# Side-chain replacements in a nanobody against LpxO

The target is the Fe(2+)/alpha-ketoglutarate-dependent dioxygenase LpxO from Gammaproteobacteria.

Target sequence, possibly a single domain: MFATLPDGSRLPRHRDPYAGSLRFHLGLATPNDDRCFIEVDGQRYSWRDGEGVLFDETYIHYAENTSGENRLILFCDIERPMRYRWAQKS

Starting nanobody, numbered sequentially along the chain: QVQLQESGGGLVQAGSSLRLACAATGSISSIIVMGWYRQAPGKQRGMVAIIFSDGTTRYADSVKGRFTISRDNAKNTVYLQMNSLKPEDTATYYCHAAFRDDDGDDVDLFVYWGQGTQVTVSS

Predicted complex (target, then binder):
């Protein structure tokens, strides 16, 4: 699924009760800026273009975007470890 | 395993056009998104244009109206038509793709980058 976090937006602190999966985000078009972030159990991550992150939504988390640009991600829930491969300069 | 092969870069004068191609080969399942990112020296890699499986497109503001992304689904190839090129478009252009392998309730994501193709625009 795809999600946009517009400039000036926030998602309030919450947690999900379901512990059967982890949440994955892949940055598709992001501000590349620390002012656009998610915080999970006190640990911050700021999305970057082409980078993925896996986190546990049963911890308290929130997100904010004050970067001046919109954030677009791909997200899904993963029941097992995600396979992640980079086809970089070879 | 999937490989992304870019082509079409080069050295051109400002105002010229180039067409980049990125072919995805190998064991390809469901394409989620393909696109182009670029990186100039000393800058972070940034999105230029992406195309989703449903054909929807997104562009960086700096290229809207000048660049067009398109896809040939039969060949698993995306193209970037770059018109009215400017010196600030000078960068290494990277193909990017995310593929999904959904086996029932399991979801595997594969993220690939191409090797990069240089585009240099002289004034």

All structures and changes in binding described here come from computation, not experiment.

## CDR3 and its neighboring loops

Given D106Y and V111F, both in CDR3, the first variant is expected to fall short of the starting nanobody in binding the target. Neither molecule can be placed reliably on LpxO, so no contacts explain the difference. The starting sequence remains the working design.

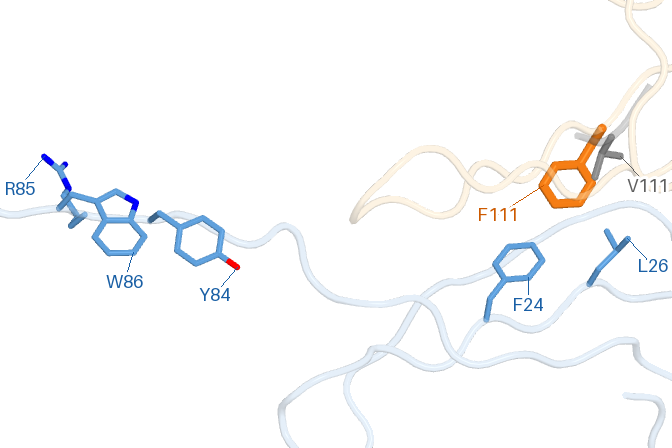
V111F near target Phe24, Leu26 and Trp86, with the old side chain in gray, the new one in orange and target residues in blue. In every panel, a dashed line is a polar contact in that particular model; the text goes by what most predictions agree on, which may be fewer bonds.

With R58K in CDR2 and D106R in CDR3, predicted affinity rises, and a defined binding mode emerges. Lys58 rests against target Ala29 and Leu72. Arg106 forms a salt bridge with target Glu79, although it also lies against the like-charged Arg83. Either replacement could be responsible, and both enter the working design.

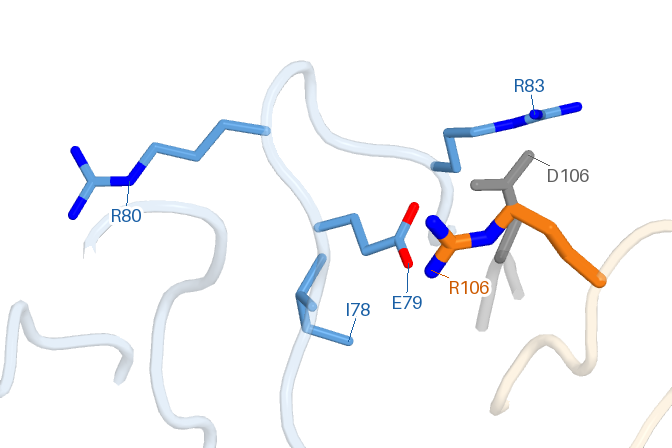
D106R beside target Glu79 and Arg83.

The variant carrying D108Y and V111L in CDR3 is predicted to be affinity-neutral. Asp108 only grazes target Arg83, and tyrosine similarly grazes Arg85. Leu111 keeps valine's contacts with target Leu26 and Trp86 and adds Phe24, but loses a backbone hydrogen bond to Ala87. These changes may cancel, and neither replacement is kept.

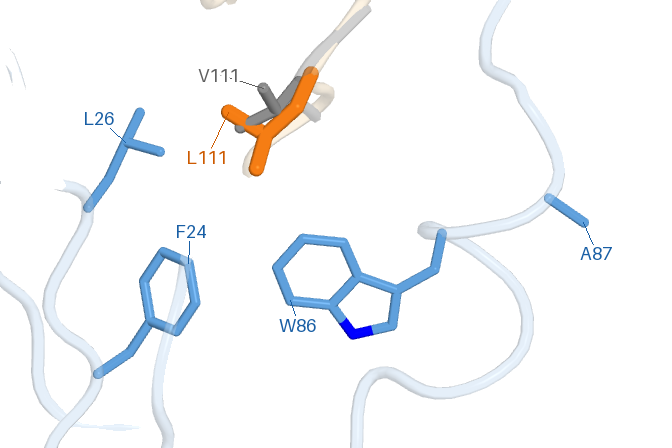
V111L among target Phe24, Leu26, Trp86 and Ala87.

With I50R and F52M in CDR2 and R106E in CDR3, the modelled binder appears to bind much less tightly, and it no longer settles in a clear position. Arginine brings charge to where Ile50 brushed target Leu28 and Leu72, methionine removes the ring that lay against target Phe2, and glutamate reverses the charge facing target Glu79. Any of these could contribute, and all are discarded.

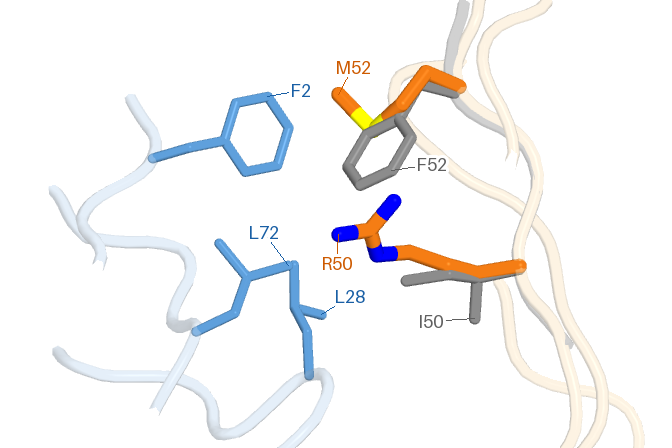
I50R and F52M overlaid on the working design's pose, near target Phe2, Leu28 and Leu72.

With V33A in CDR1, F52W in CDR2 and D108R in CDR3, predictions suggest that the binder may well bind far less avidly. Its placement again becomes uncertain, and it is dropped. Alanine trims a light contact with target Leu28, tryptophan may be too bulky beside target Phe2, and arginine puts positive charge near target Arg83. Their effects cannot be separated.

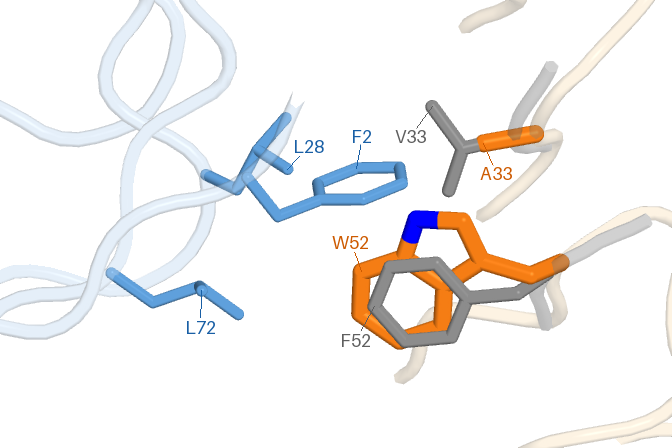
F52W and V33A overlaid on the working design's pose, near target Phe2, Leu28 and Leu72.

## Around target Arg83 and the nonpolar strands

The variant with D105T, R106S and Y112L, all in CDR3, will keep roughly the working design's affinity, according to the prediction. Position 105 makes no lasting contact with either side chain, and Leu112 touches target Ala87 as tyrosine did. Ser106 gives up the salt bridge to target Glu79 along with the close approach to Arg83, which suggests that this bridge is not essential. The working design is unchanged.

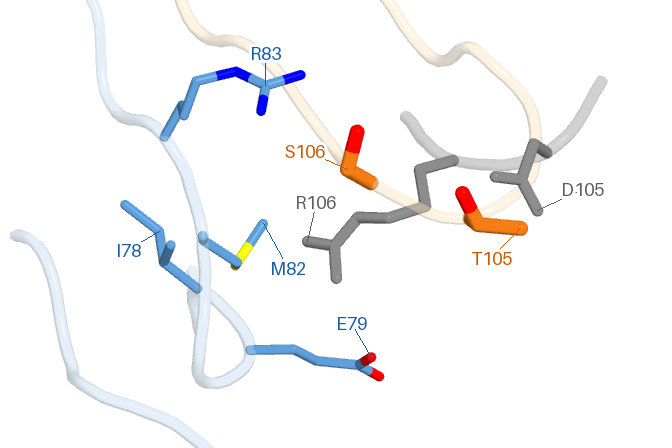
R106S and D105T near target Glu79, Met82 and Arg83.

Given D108Q alone, the variant is expected to roughly equal the working design in binding. Glutamine loses aspartate's faint contact with target Arg83, so the charge here seems to matter little in this pose. Asp108 stays.

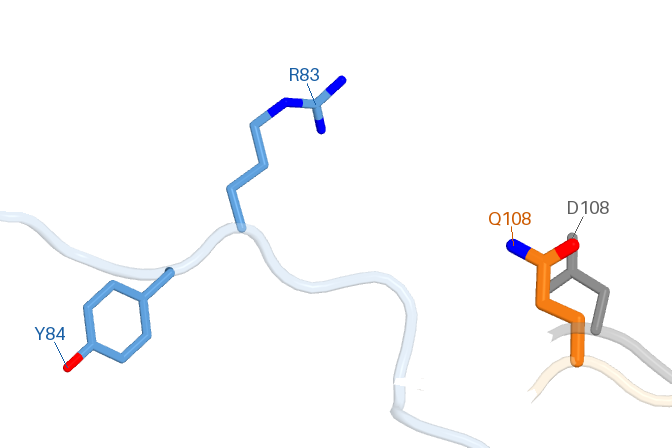
D108Q near target Arg83 and Tyr84.

With I31M in CDR1, computed affinity stays about where it was. Neither isoleucine nor methionine touches the target consistently, which probably explains the indifference. The replacement is not adopted here.

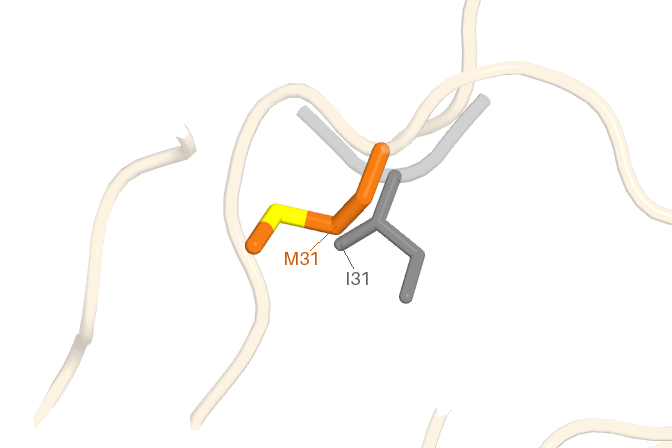
I31M, with no target residue close enough to be drawn.

H96S, at the base of CDR3, is classed as affinity-neutral in the prediction. His96 lies against target Leu26, whereas the shorter serine has no stable partner. That contact seems dispensable at this stage, but removing it gains nothing, so histidine remains.

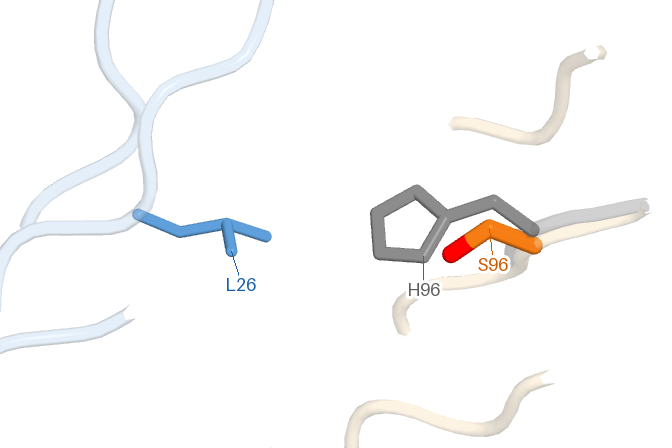
H96S beside target Leu26.

With A98F in CDR3, the modelled binder appears to bind much more tightly. Ala98 scarcely reaches target Leu74, while phenylalanine packs against Phe24, Leu26 and Leu74. The likely benefit is that a large ring covers nonpolar surface that a methyl group leaves open.

The nanobody also shifts. Its Ile50 and Phe52 settle onto target Leu28, and its framework Tyr37 meets target Gly50. Lys58 leaves target Ala29, and Val111 loosens from target Leu26. Phe98 joins the working design.

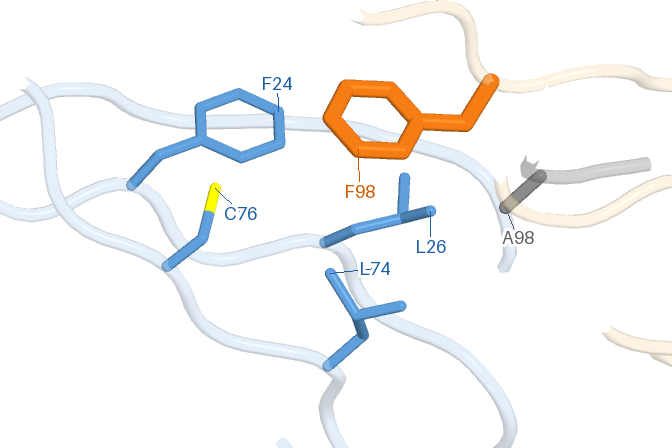
A98F among target Phe24, Leu26, Leu74 and Cys76.

## Target Asp77 and the adjoining nonpolar surface

With R100D in CDR3, the binder may well bind far less avidly, the prediction indicates. Arg100 donates a hydrogen bond to the backbone of target Asp77. Aspartate cannot donate that bond and brings negative charge toward an acidic residue, which may be why no dependable pose remains. Arg100 is retained.

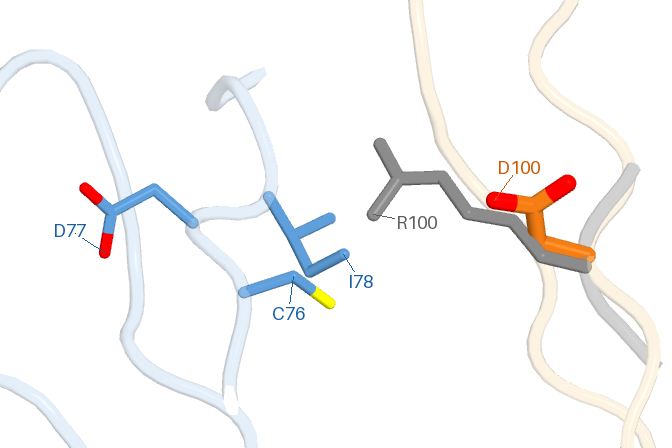
R100D near target Cys76, Asp77 and Ile78.

The R100Y variant is predicted to lose much of the working design's affinity. Tyr100 finds no lasting partner, and the bond to target Asp77 disappears. Elsewhere, nanobody Tyr37, Gln44 and Phe52 lose contacts with target Gly50, Arg48 and Leu74, respectively. Since this replacement is uncharged, repulsion cannot be the whole story at position 100, and arginine's reach and hydrogen bonding probably matter. Arginine again stays.

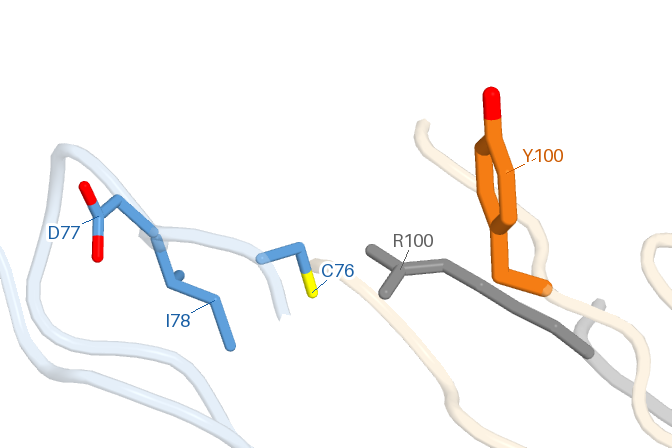
R100Y near target Cys76, Asp77 and Ile78.

Given V33L in CDR1 with F98T and R100M in CDR3, the variant is expected to fall far short of the working design in binding. It has no reliable placement and is set aside. Threonine removes the ring covering target Phe24, Leu26 and Leu74, and methionine cannot reproduce arginine's bond to target Asp77. Both fit the earlier results, although enlarging Val33, which skims target Leu26, could also contribute.

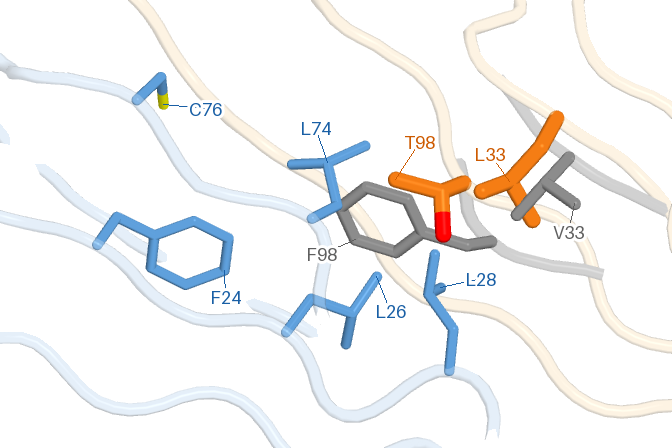
F98T and V33L near target Phe24, Leu26, Leu28 and Leu74.

With F52Y in CDR2 and L109M in CDR3, predicted affinity falls sharply. Tyr52 keeps phenylalanine's contacts with target Phe2 and Leu28 but loses Leu74, perhaps because a hydroxyl suits this nonpolar site poorly. Met109 preserves leucine's packing on target Phe24 and Ile78, adding Trp86 and backbone bonds to Arg85 and Ala87.

Farther away, nanobody Arg45 gains a backbone bond to target Asn32, while Gln44 and Lys58 lose target Arg48 and Phe2, respectively. This mixed picture does not clearly explain so large a drop, and neither replacement is kept.

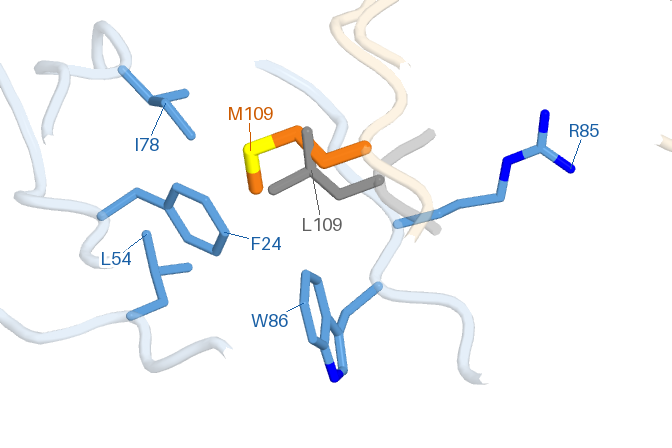
L109M among target Phe24, Ile78, Arg85 and Trp86.

## CDR3 along the target's C-terminal strand

The combination of I31M in CDR1 with D105E and V111I in CDR3 is predicted to be affinity-enhancing. Glu105, one carbon longer than aspartate, forms a salt bridge with target Arg83 where there was no stable contact. Val111 only brushes target Leu26 and Gly50, whereas Ile111 packs against Glu51, Trp86 and Gln88 and makes a backbone hydrogen bond with Ala87.

Met31 still has no steady partner and was neutral alone, so the CDR3 replacements are the likelier contributors, though their shares are unknown. All three enter the working design.

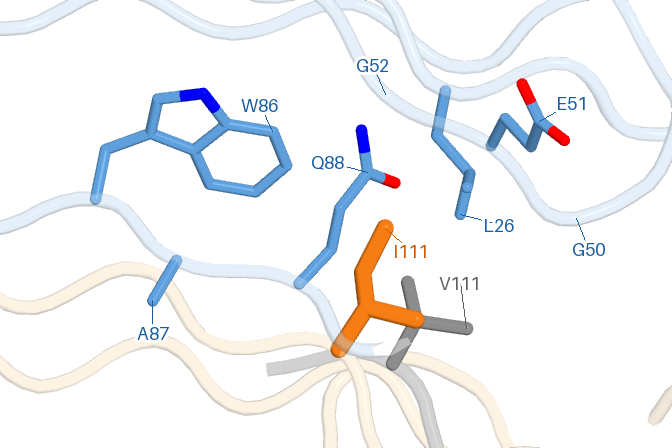
V111I near target Glu51, Trp86, Ala87 and Gln88.

With F98L, the modelled binder appears to bind much less tightly. Leucine still touches target Leu26 and Leu74 but misses Phe24. Nanobody Phe52 loses target Leu74, and Tyr37 and His96 lose their contacts with target Gly50. New contacts from Tyr37, Tyr112 and Trp113 to target Leu28, Lys89 and Gln88, respectively, evidently do not compensate. Position 98 seems to need the ring's size and shape as well as hydrophobicity, so phenylalanine stays.

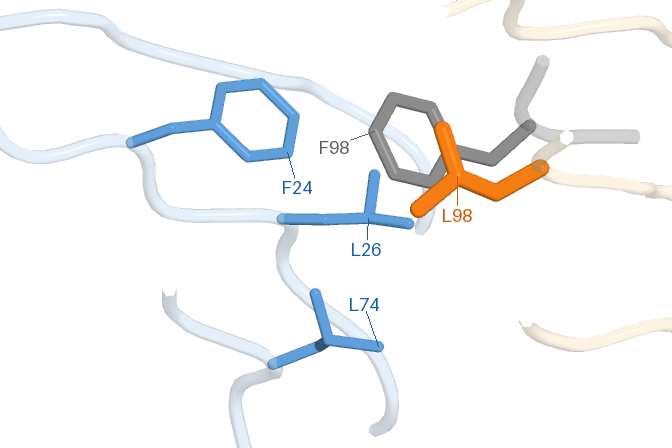
F98L beside target Phe24, Leu26 and Leu74.

With V107F, F110Y and I111Q in CDR3, the binder may well bind far less avidly, by the computed result. Phe107 keeps its backbone bonds and its packing on target Ile78 but trades Met82 for Tyr84. Tyr110 retains phenylalanine's packing and adds a hydrogen bond to target Arg85 and contact with Lys89. Gln111 loses isoleucine's packing on target Glu51 and Gln88 while gaining hydrogen bonds to Gly50, Gln88 and Lys89.

Elsewhere, nanobody Ile32 meets target Leu74, Tyr37 moves from target Gly50 to Leu28, and Gln44 loses its bonds to target Asn32 and Arg48. The contacts single out no cause, but new hydrogen bonds must repay the cost of displacing water, and these may not. The variant is not kept.

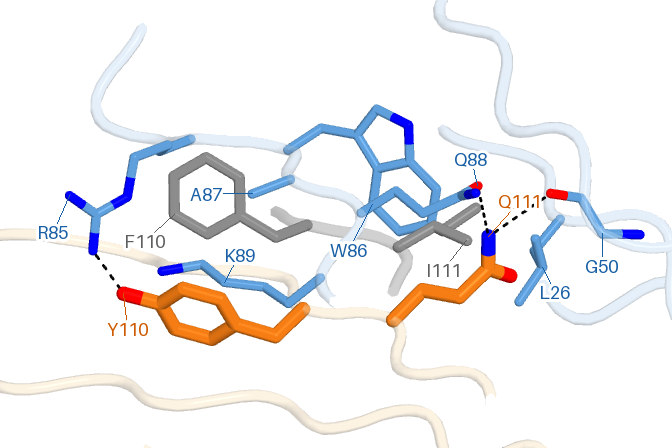
I111Q and F110Y near target Gly50, Arg85, Trp86, Gln88 and Lys89.

## The assembled interface

The best design overall carries I31M, R58K, A98F, D105E, D106R and V111I. It is predicted to bind far better than the starting nanobody, with moderate confidence in the modelled interface.

Its sequence is: QVQLQESGGGLVQAGSSLRLACAATGSISSMIVMGWYRQAPGKQRGMVAIIFSDGTTKYADSVKGRFTISRDNAKNTVYLQMNSLKPEDTATYYCHAFFRDDDGERVDLFIYWGQGTQVTVSS

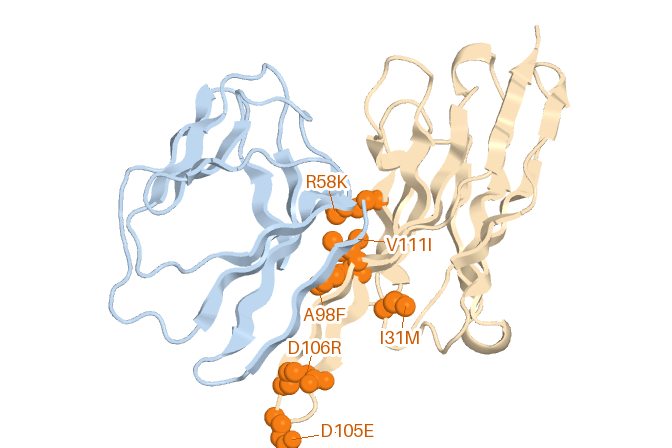
The whole final complex, with the target in pale blue, the nanobody in pale orange and side chains that differ from the start as orange spheres.

The predictions favor a binder that covers the target's nonpolar patch of Phe2, Phe24, Leu26, Leu28, Leu72 and Leu74. The best-supported choices are phenylalanine at nanobody position 98, on that patch, and arginine at 100, bonded to the backbone of target Asp77. Ile50, Phe52 and Lys58 extend the coverage, though they were changed only in combinations.

The models also favor pairing CDR3 with the target strand from Arg83 to Ala87, through the backbones of Val107, Leu109 and Ile111, whose aliphatic side chains pack nearby. Acidic side chains at 105 and 108 complement target Arg83 and Arg85. Arg106 now rests along that strand without its earlier bridge to target Glu79. Framework Tyr37, Gln44, Met47 and Trp113 complete the interface around target Arg48 to Gly50 and the C-terminus, while position 31 appears unimportant.

The predictions argue against a smaller side chain at 98 or giving up arginine at 100 and, less firmly, against departing from phenylalanine at 52. They also caution against trading well-fitted nonpolar packing for extra hydrogen bonds.